Biochemist: A tryptophan, the only one in the chain, sits in a helix at the site we are discussing on a DUF4160 domain-containing protein from Bacteroidales.

The target sequence is: MPKIFEYFGFIFYFFSNEHEPIHVHVIHGGKESIFDLIMMDGELVEIHVREKKGAEPLPEKDKRTAEEFIRKYHKNIIDKWVKFFVLKQSVRSTNIKKKL

The starting design, a 94-residue minibinder, is: NLPLRLARKYTRLFKQAVKVYKKLMPHKKANARALETKFASYKKEGDLDSMFKFTGEVIDLNIRIAEEQLAAGAGGETAAALKKAKELKKELNQ

Backbone model:
Amino acid sequence: MPKIFEYFGFIFYFFSNEHEPIHVHVIHGGKESIFDLIMMDGELVEIHVREKKGAEPLPEKDKRTAEEFIRKYHKNIIDKWVKFFVLKQSVRSTNIKKKL
Amino acid sequence: NLPLRLARKYTRLFKQAVKVYKKLMPHKKANARALETKFASYKKEGDLDSMFKFTGEVIDLNIRIAEEQLAAGAGGETAAALKKAKELKKELNQ
């Protein structure tokens, strides 16, 4: 499962491509939530947060930070998804050091 | 106007390429969505070069997938998808 981004202690990674929608797992402080990217006509129209079985969910502040990050970088997330799952190429984690 | 005609051409060919991908990989719907999303971003930006290159990548991927499935014993629907993908490749490069 490739790590795709790091952001001030947040880790973003891909788990699988078996289900719609495109989704990203986010870890911070040992807690984890899953973020579904709802796309329409190439636009991100909604982020739906769901919980990972067996993991403590992200606190609300961390969910808001993760959603803000995903909105800003959703095109890069989609690029990495295509590269890894569709084109079967490796992806590197990008460390974002600039505050949102 | 030539940039508009190219954008329309690449959009049509891309849509047909994704339709072929969906036939070859019907259970990979998130992948099909990601392809559509990435192309839509290039189209919104007016990035004709990326629209062309990415459409070519999807067509080449479809050819590879179809050839692998045929080698594994897939039937006439896969052969038709391969033929369509090769037609799209020729048309893209016109």

How are the candidates judged?

Structural biologist: Each is compared with the parent sequence, meaning the best design so far. Every structure and every effect on binding is computed by a model, and none is measured.

Biochemist: What does K29Y do, in the binder loop before helix 2?

Structural biologist: Predicted affinity is about the same, so K29 stays. Tyrosine lies against target E20 just as lysine does. Elsewhere, binder Y21 gains contact with target V86, while binder K28 loses its hydrogen bond to target N17.

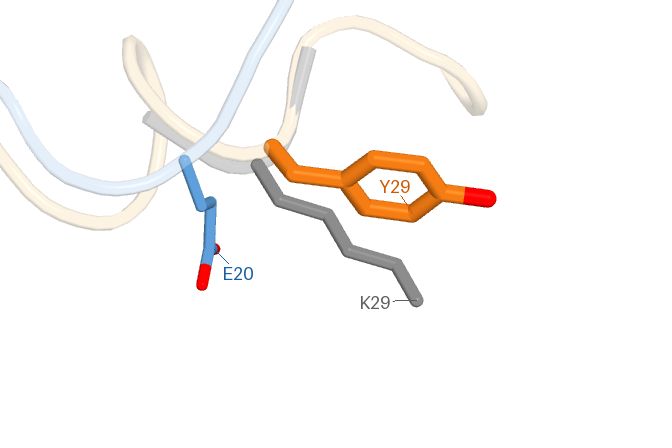
K29Y beside target E20, with the old side chain gray, the new one orange and target residues blue. Throughout, dashed lines are the polar contacts of just the one model drawn; only those that persist from model to model count as bonds in the text.

Biochemist: What about Y21S in helix 1 together with L61F in helix 3?

Structural biologist: That candidate is far less likely to bind, by the model, and is dropped. Both original residues only graze target V86, yet the mutant cannot be placed with confidence. The mutations may disturb packing between the binder's own helices, but neither can be blamed individually.

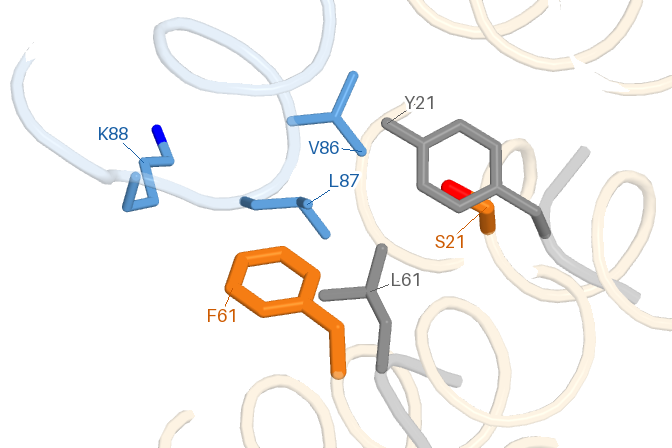
Y21S and L61F with target V86, L87 and K88.

Biochemist: And H27K, in the loop?

Structural biologist: It scores above the parent sequence and is carried forward. Histidine and lysine both make only glancing contact with target E18, so the contacts don't explain the gain. A positive charge might suit this acidic target loop.

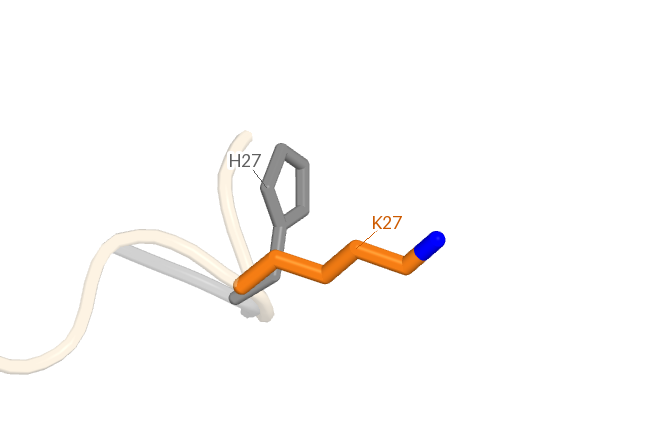
H27K, with no target residue near enough to be drawn.

Biochemist: How does N31I fare, near the start of helix 2?

Structural biologist: It is predicted to weaken binding greatly, so N31 stays. The asparagine hydrogen-bonds to target N17 and W81 and rests against N17 and V86. With isoleucine, the model finds no reliable arrangement of the complex, plausibly because a branched hydrocarbon cannot supply those bonds.

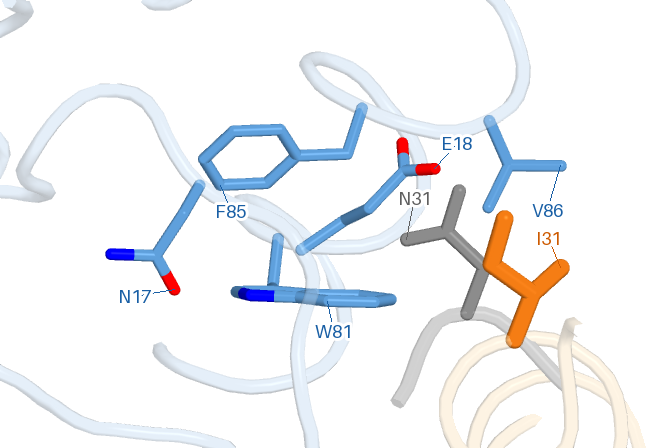
N31I with target N17, E18, W81, F85 and V86.

Biochemist: Further along that helix, what comes of T37A?

Structural biologist: Predicted affinity is higher, and A37 joins the parent sequence. Threonine touches target M39, G42 and I78, whereas alanine keeps only I78. Losing contacts is no explanation in itself, but alanine favors a helix and spares this largely nonpolar patch a hydroxyl, either of which could help.

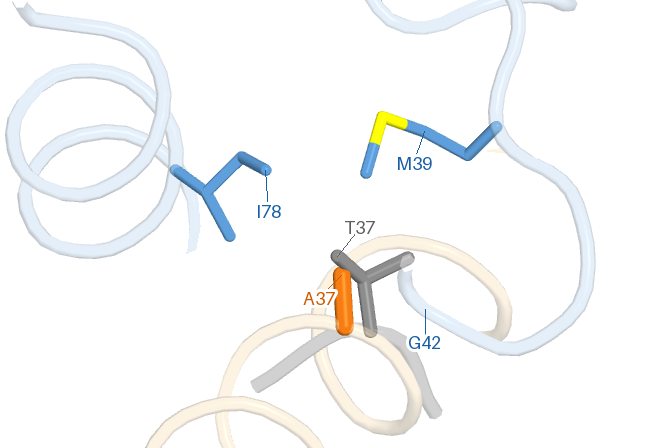
T37A with target M39, G42 and I78.

Biochemist: What happens with N31S?

Structural biologist: The candidate scores below the parent sequence and is set aside. Serine keeps the hydrogen bond to target W81, but bonds to E18 in place of N17 and loses V86. Binder K28 also settles against target E18. Polarity alone seems insufficient, and serine may be too short to bridge the same partners.

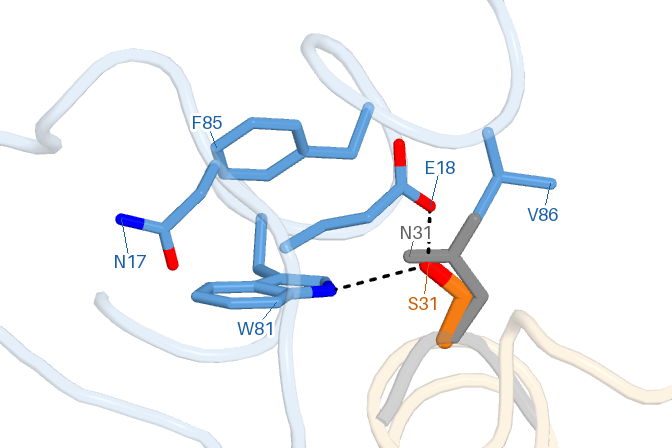
N31S with target N17, E18, W81, F85 and V86.

Biochemist: And A34T, also in helix 2?

Structural biologist: By the model, binding becomes much less likely, and A34 is retained. Its methyl group nestles against target I22 and W81, while the threonine version has no dependable placement. I suspect a side chain that branches so near the backbone crowds that spot.

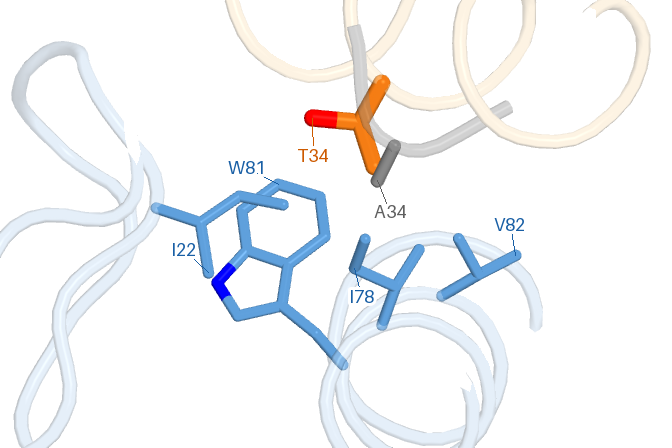
A34T with target I22, I78, W81 and V82.

Biochemist: What does A34L give?

Structural biologist: Lower predicted affinity, so it isn't kept. Leucine holds on to target I22 but exchanges W81 for V82, and the binder shifts. E57, L61 and R64 of its helix 3 gain contact with target L87, while binder K29 parts from target E20, A30 from W81, and N31 loses its bond to N17. The extra bulk appears to push the start of helix 2 out of place.

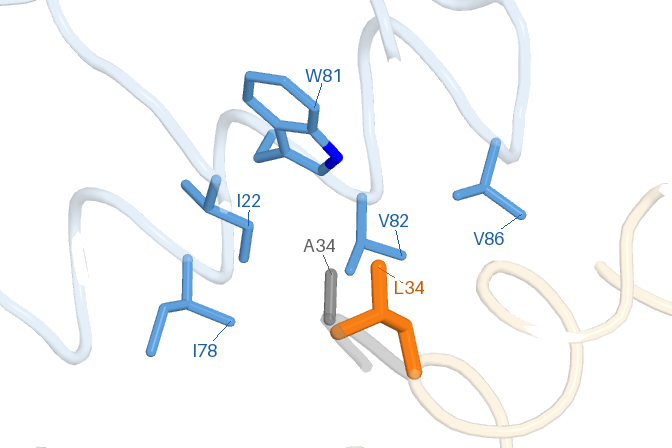
A34L with target I22, I78, W81, V82 and V86.

Biochemist: And A34M?

Structural biologist: It scores far below the parent sequence, which keeps alanine. Methionine retains target I22 and W81 and adds M39 and I78. The backbone of binder A30 also bonds to target E20, and binder E45 pairs with target K75. However, binder N31 loses its hydrogen bond to target W81, and binder L35 leaves target V82. Making room here seems to cost the neighbors more than the new contacts repay.

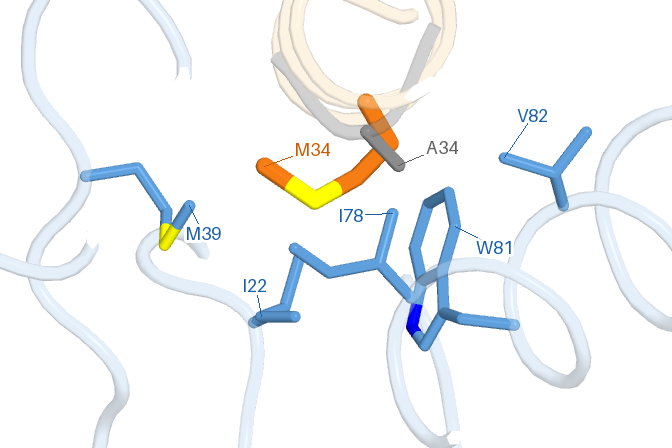
A34M with target I22, M39, I78, W81 and V82.

Biochemist: What about S41I, toward the far end of helix 2?

Structural biologist: That mutation is predicted to strengthen binding and is adopted. Serine scarcely reaches target K75, whereas isoleucine lies against M39, G42 and K75. Binder A37, A40 and K44 also gain packing with target M39, D41 and E43, respectively, although binder K28 loses a salt bridge to target E18. The larger nonpolar group probably fills space that serine leaves open.

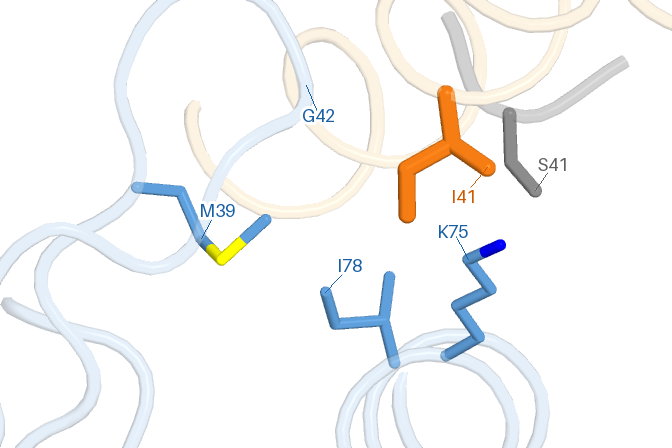
S41I with target M39, G42, K75 and I78.

Biochemist: How does N31D compare?

Structural biologist: It scores about level with the parent sequence, so that sequence stands. Aspartate has nearly the shape of asparagine, and it preserves the hydrogen bonds to target N17 and W81 along with the packing against N17 and V86.

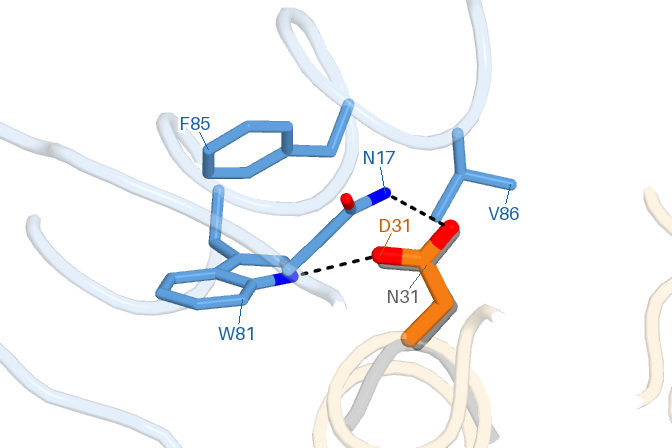
N31D with target N17, W81, F85 and V86.

Biochemist: What is the effect of I41T?

Structural biologist: Predicted affinity is lower, and I41 remains. Threonine keeps target K75 but gives up M39 and G42. Binder A37 also loses target M39, A40 loses D41, and E45 loses its salt bridge to K75. Taken with serine, this suggests that a small polar residue covers the patch poorly.

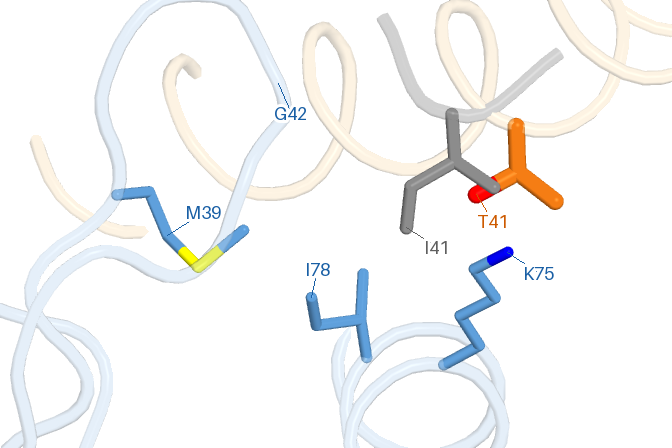
I41T with target M39, G42, K75 and I78.

Biochemist: Suppose N31D comes together with L61A?

Structural biologist: The pair is more likely to bind, by the model, and both mutations enter the parent sequence. D31 keeps the contacts of asparagine. L61 only skims target V86, and A61 likewise skims V86 and L87. Meanwhile binder Y21 meets target V86, and binder K28 gains packing with target N17 and a salt bridge to E18. Since N31D alone makes little difference, L61A probably contributes, alone or in concert with it, perhaps by letting the binder settle differently.

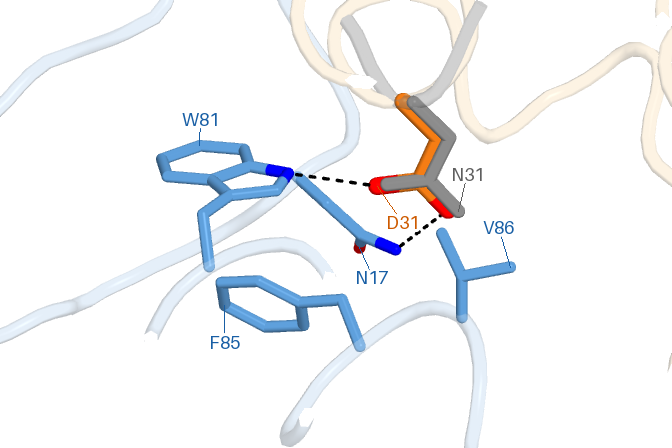
N31D with target N17, W81, F85 and V86.

Biochemist: What about K28N with D31Q?

Structural biologist: Predicted affinity falls sharply, and neither is kept. N28 has no lasting contact, where lysine engages target N17 and E18. Q31 lies against target F85 and V86 without aspartate's hydrogen bonds to N17 and W81. Binder K29 and A30 also lose their backbone bonds to the backbone of target N17. Releasing that loop is a likely cause, though the two mutations' shares can't be separated.

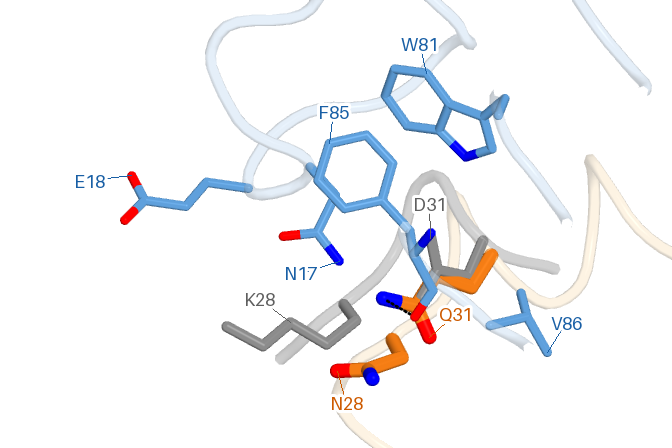
K28N and D31Q with target N17, E18, W81, F85 and V86.

Biochemist: And K28Q with D31W?

Structural biologist: This pair scores far below the parent sequence and is discarded too. Q28 touches target E18 but cannot form the salt bridge. W31 spreads over target N17, E18, F85 and V86, yet lacks aspartate's hydrogen bonds. Binder A30 gains target H19 and binder K38 gains packing with I78 and D79, but the backbone bonds to N17 again disappear. Added packing apparently cannot replace the polar network, whichever mutation does more harm.

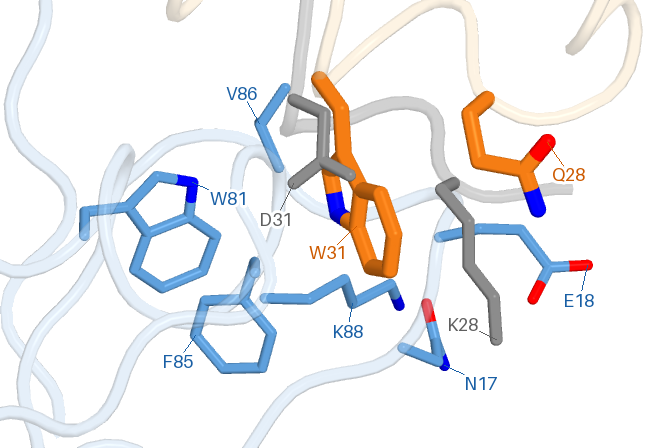
K28Q and D31W with target N17, E18, W81, F85, V86 and K88.

Biochemist: Over on helix 3, what does R64A do?

Structural biologist: It leaves predicted affinity essentially unchanged, and R64 stays. Arginine hydrogen-bonds to the backbone of target V86 and leans on K88, while alanine makes no persistent contact. Binder K44 gains a bond to the backbone of target G42. Either that compensates, or the arginine contributes little.

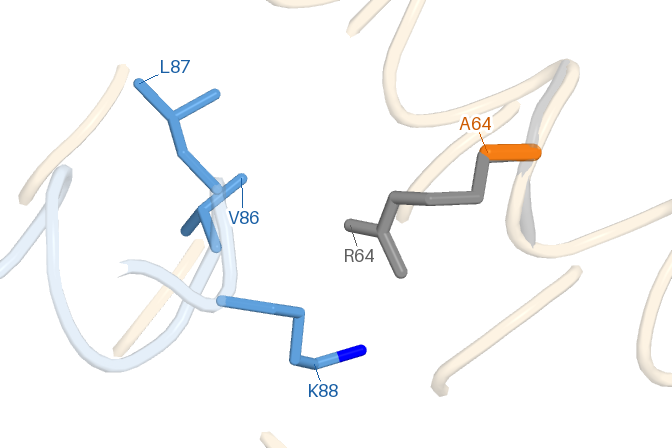
R64A with target V86, L87 and K88.

Biochemist: And D31L on its own?

Structural biologist: It is predicted to weaken binding, so D31 is retained. Leucine sits against target W81, F85 and V86, but the hydrogen bonds to N17 and W81 are gone. Target N17 also loses its packing with binder K28 and its backbone bonds to K29 and A30. I infer that a short polar group at 31 helps hold that whole loop against the binder.

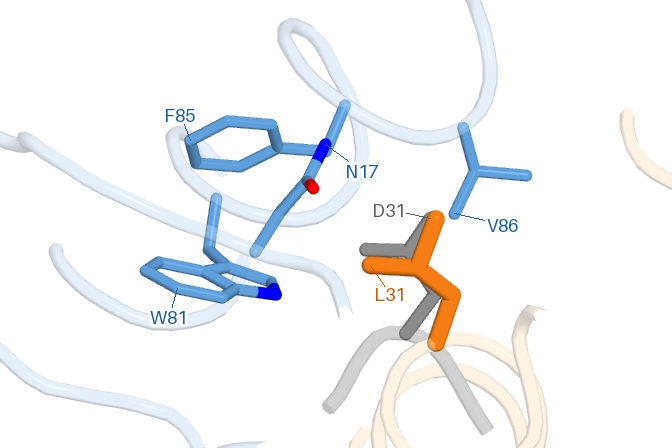
D31L with target N17, W81, F85 and V86.

Biochemist: Which design ranks highest overall?

Structural biologist: The one carrying H27K, N31D, T37A, S41I and L61A. It scores far above the starting design, and its interface is predicted with confidence.

Its sequence is: NLPLRLARKYTRLFKQAVKVYKKLMPKKKADARALEAKFAIYKKEGDLDSMFKFTGEVIDANIRIAEEQLAAGAGGETAAALKKAKELKKELNQ

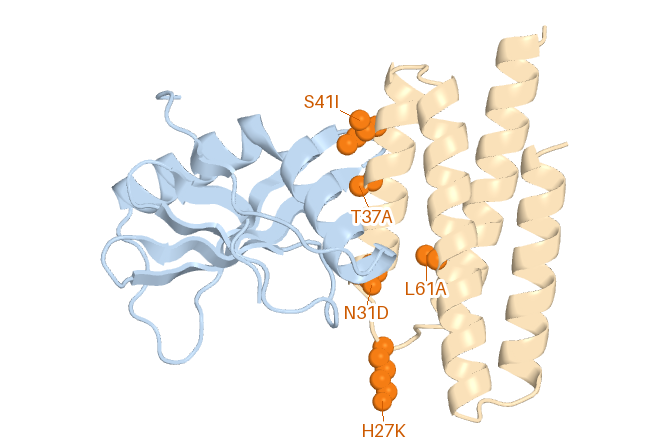
The whole final complex, with the target pale blue, the binder pale orange and side chains that differ from the start as orange spheres.

Biochemist: So what does this target want from a binder?

Structural biologist: The predictions favor a helix laid along target I78, W81, V82 and V86, with a polar anchor at its start. Aspartate or asparagine at binder position 31 bridges target N17 and W81, while the backbone at 29 and 30 pairs with N17 and binder K28 meets target E18. Along the helix, the model prefers alanine at 34 and 37 and a larger hydrophobic residue, isoleucine, at 41.

Binder L35 and F54 cover target V82, and binder R33, K38, K44 and E45 form salt bridges with target E20, D79, E43 and K75, respectively, though no candidate tests those positions. At the edges, lysine is favored at 27 and alanine at 61 alongside D31, while R64 appears dispensable.

The predictions argue against enlarging residue 34, putting a small polar residue at 41, or combining Y21S with L61F. They also disfavor serine or a hydrophobic residue at 31, and a longer side chain there combined with the loss of K28.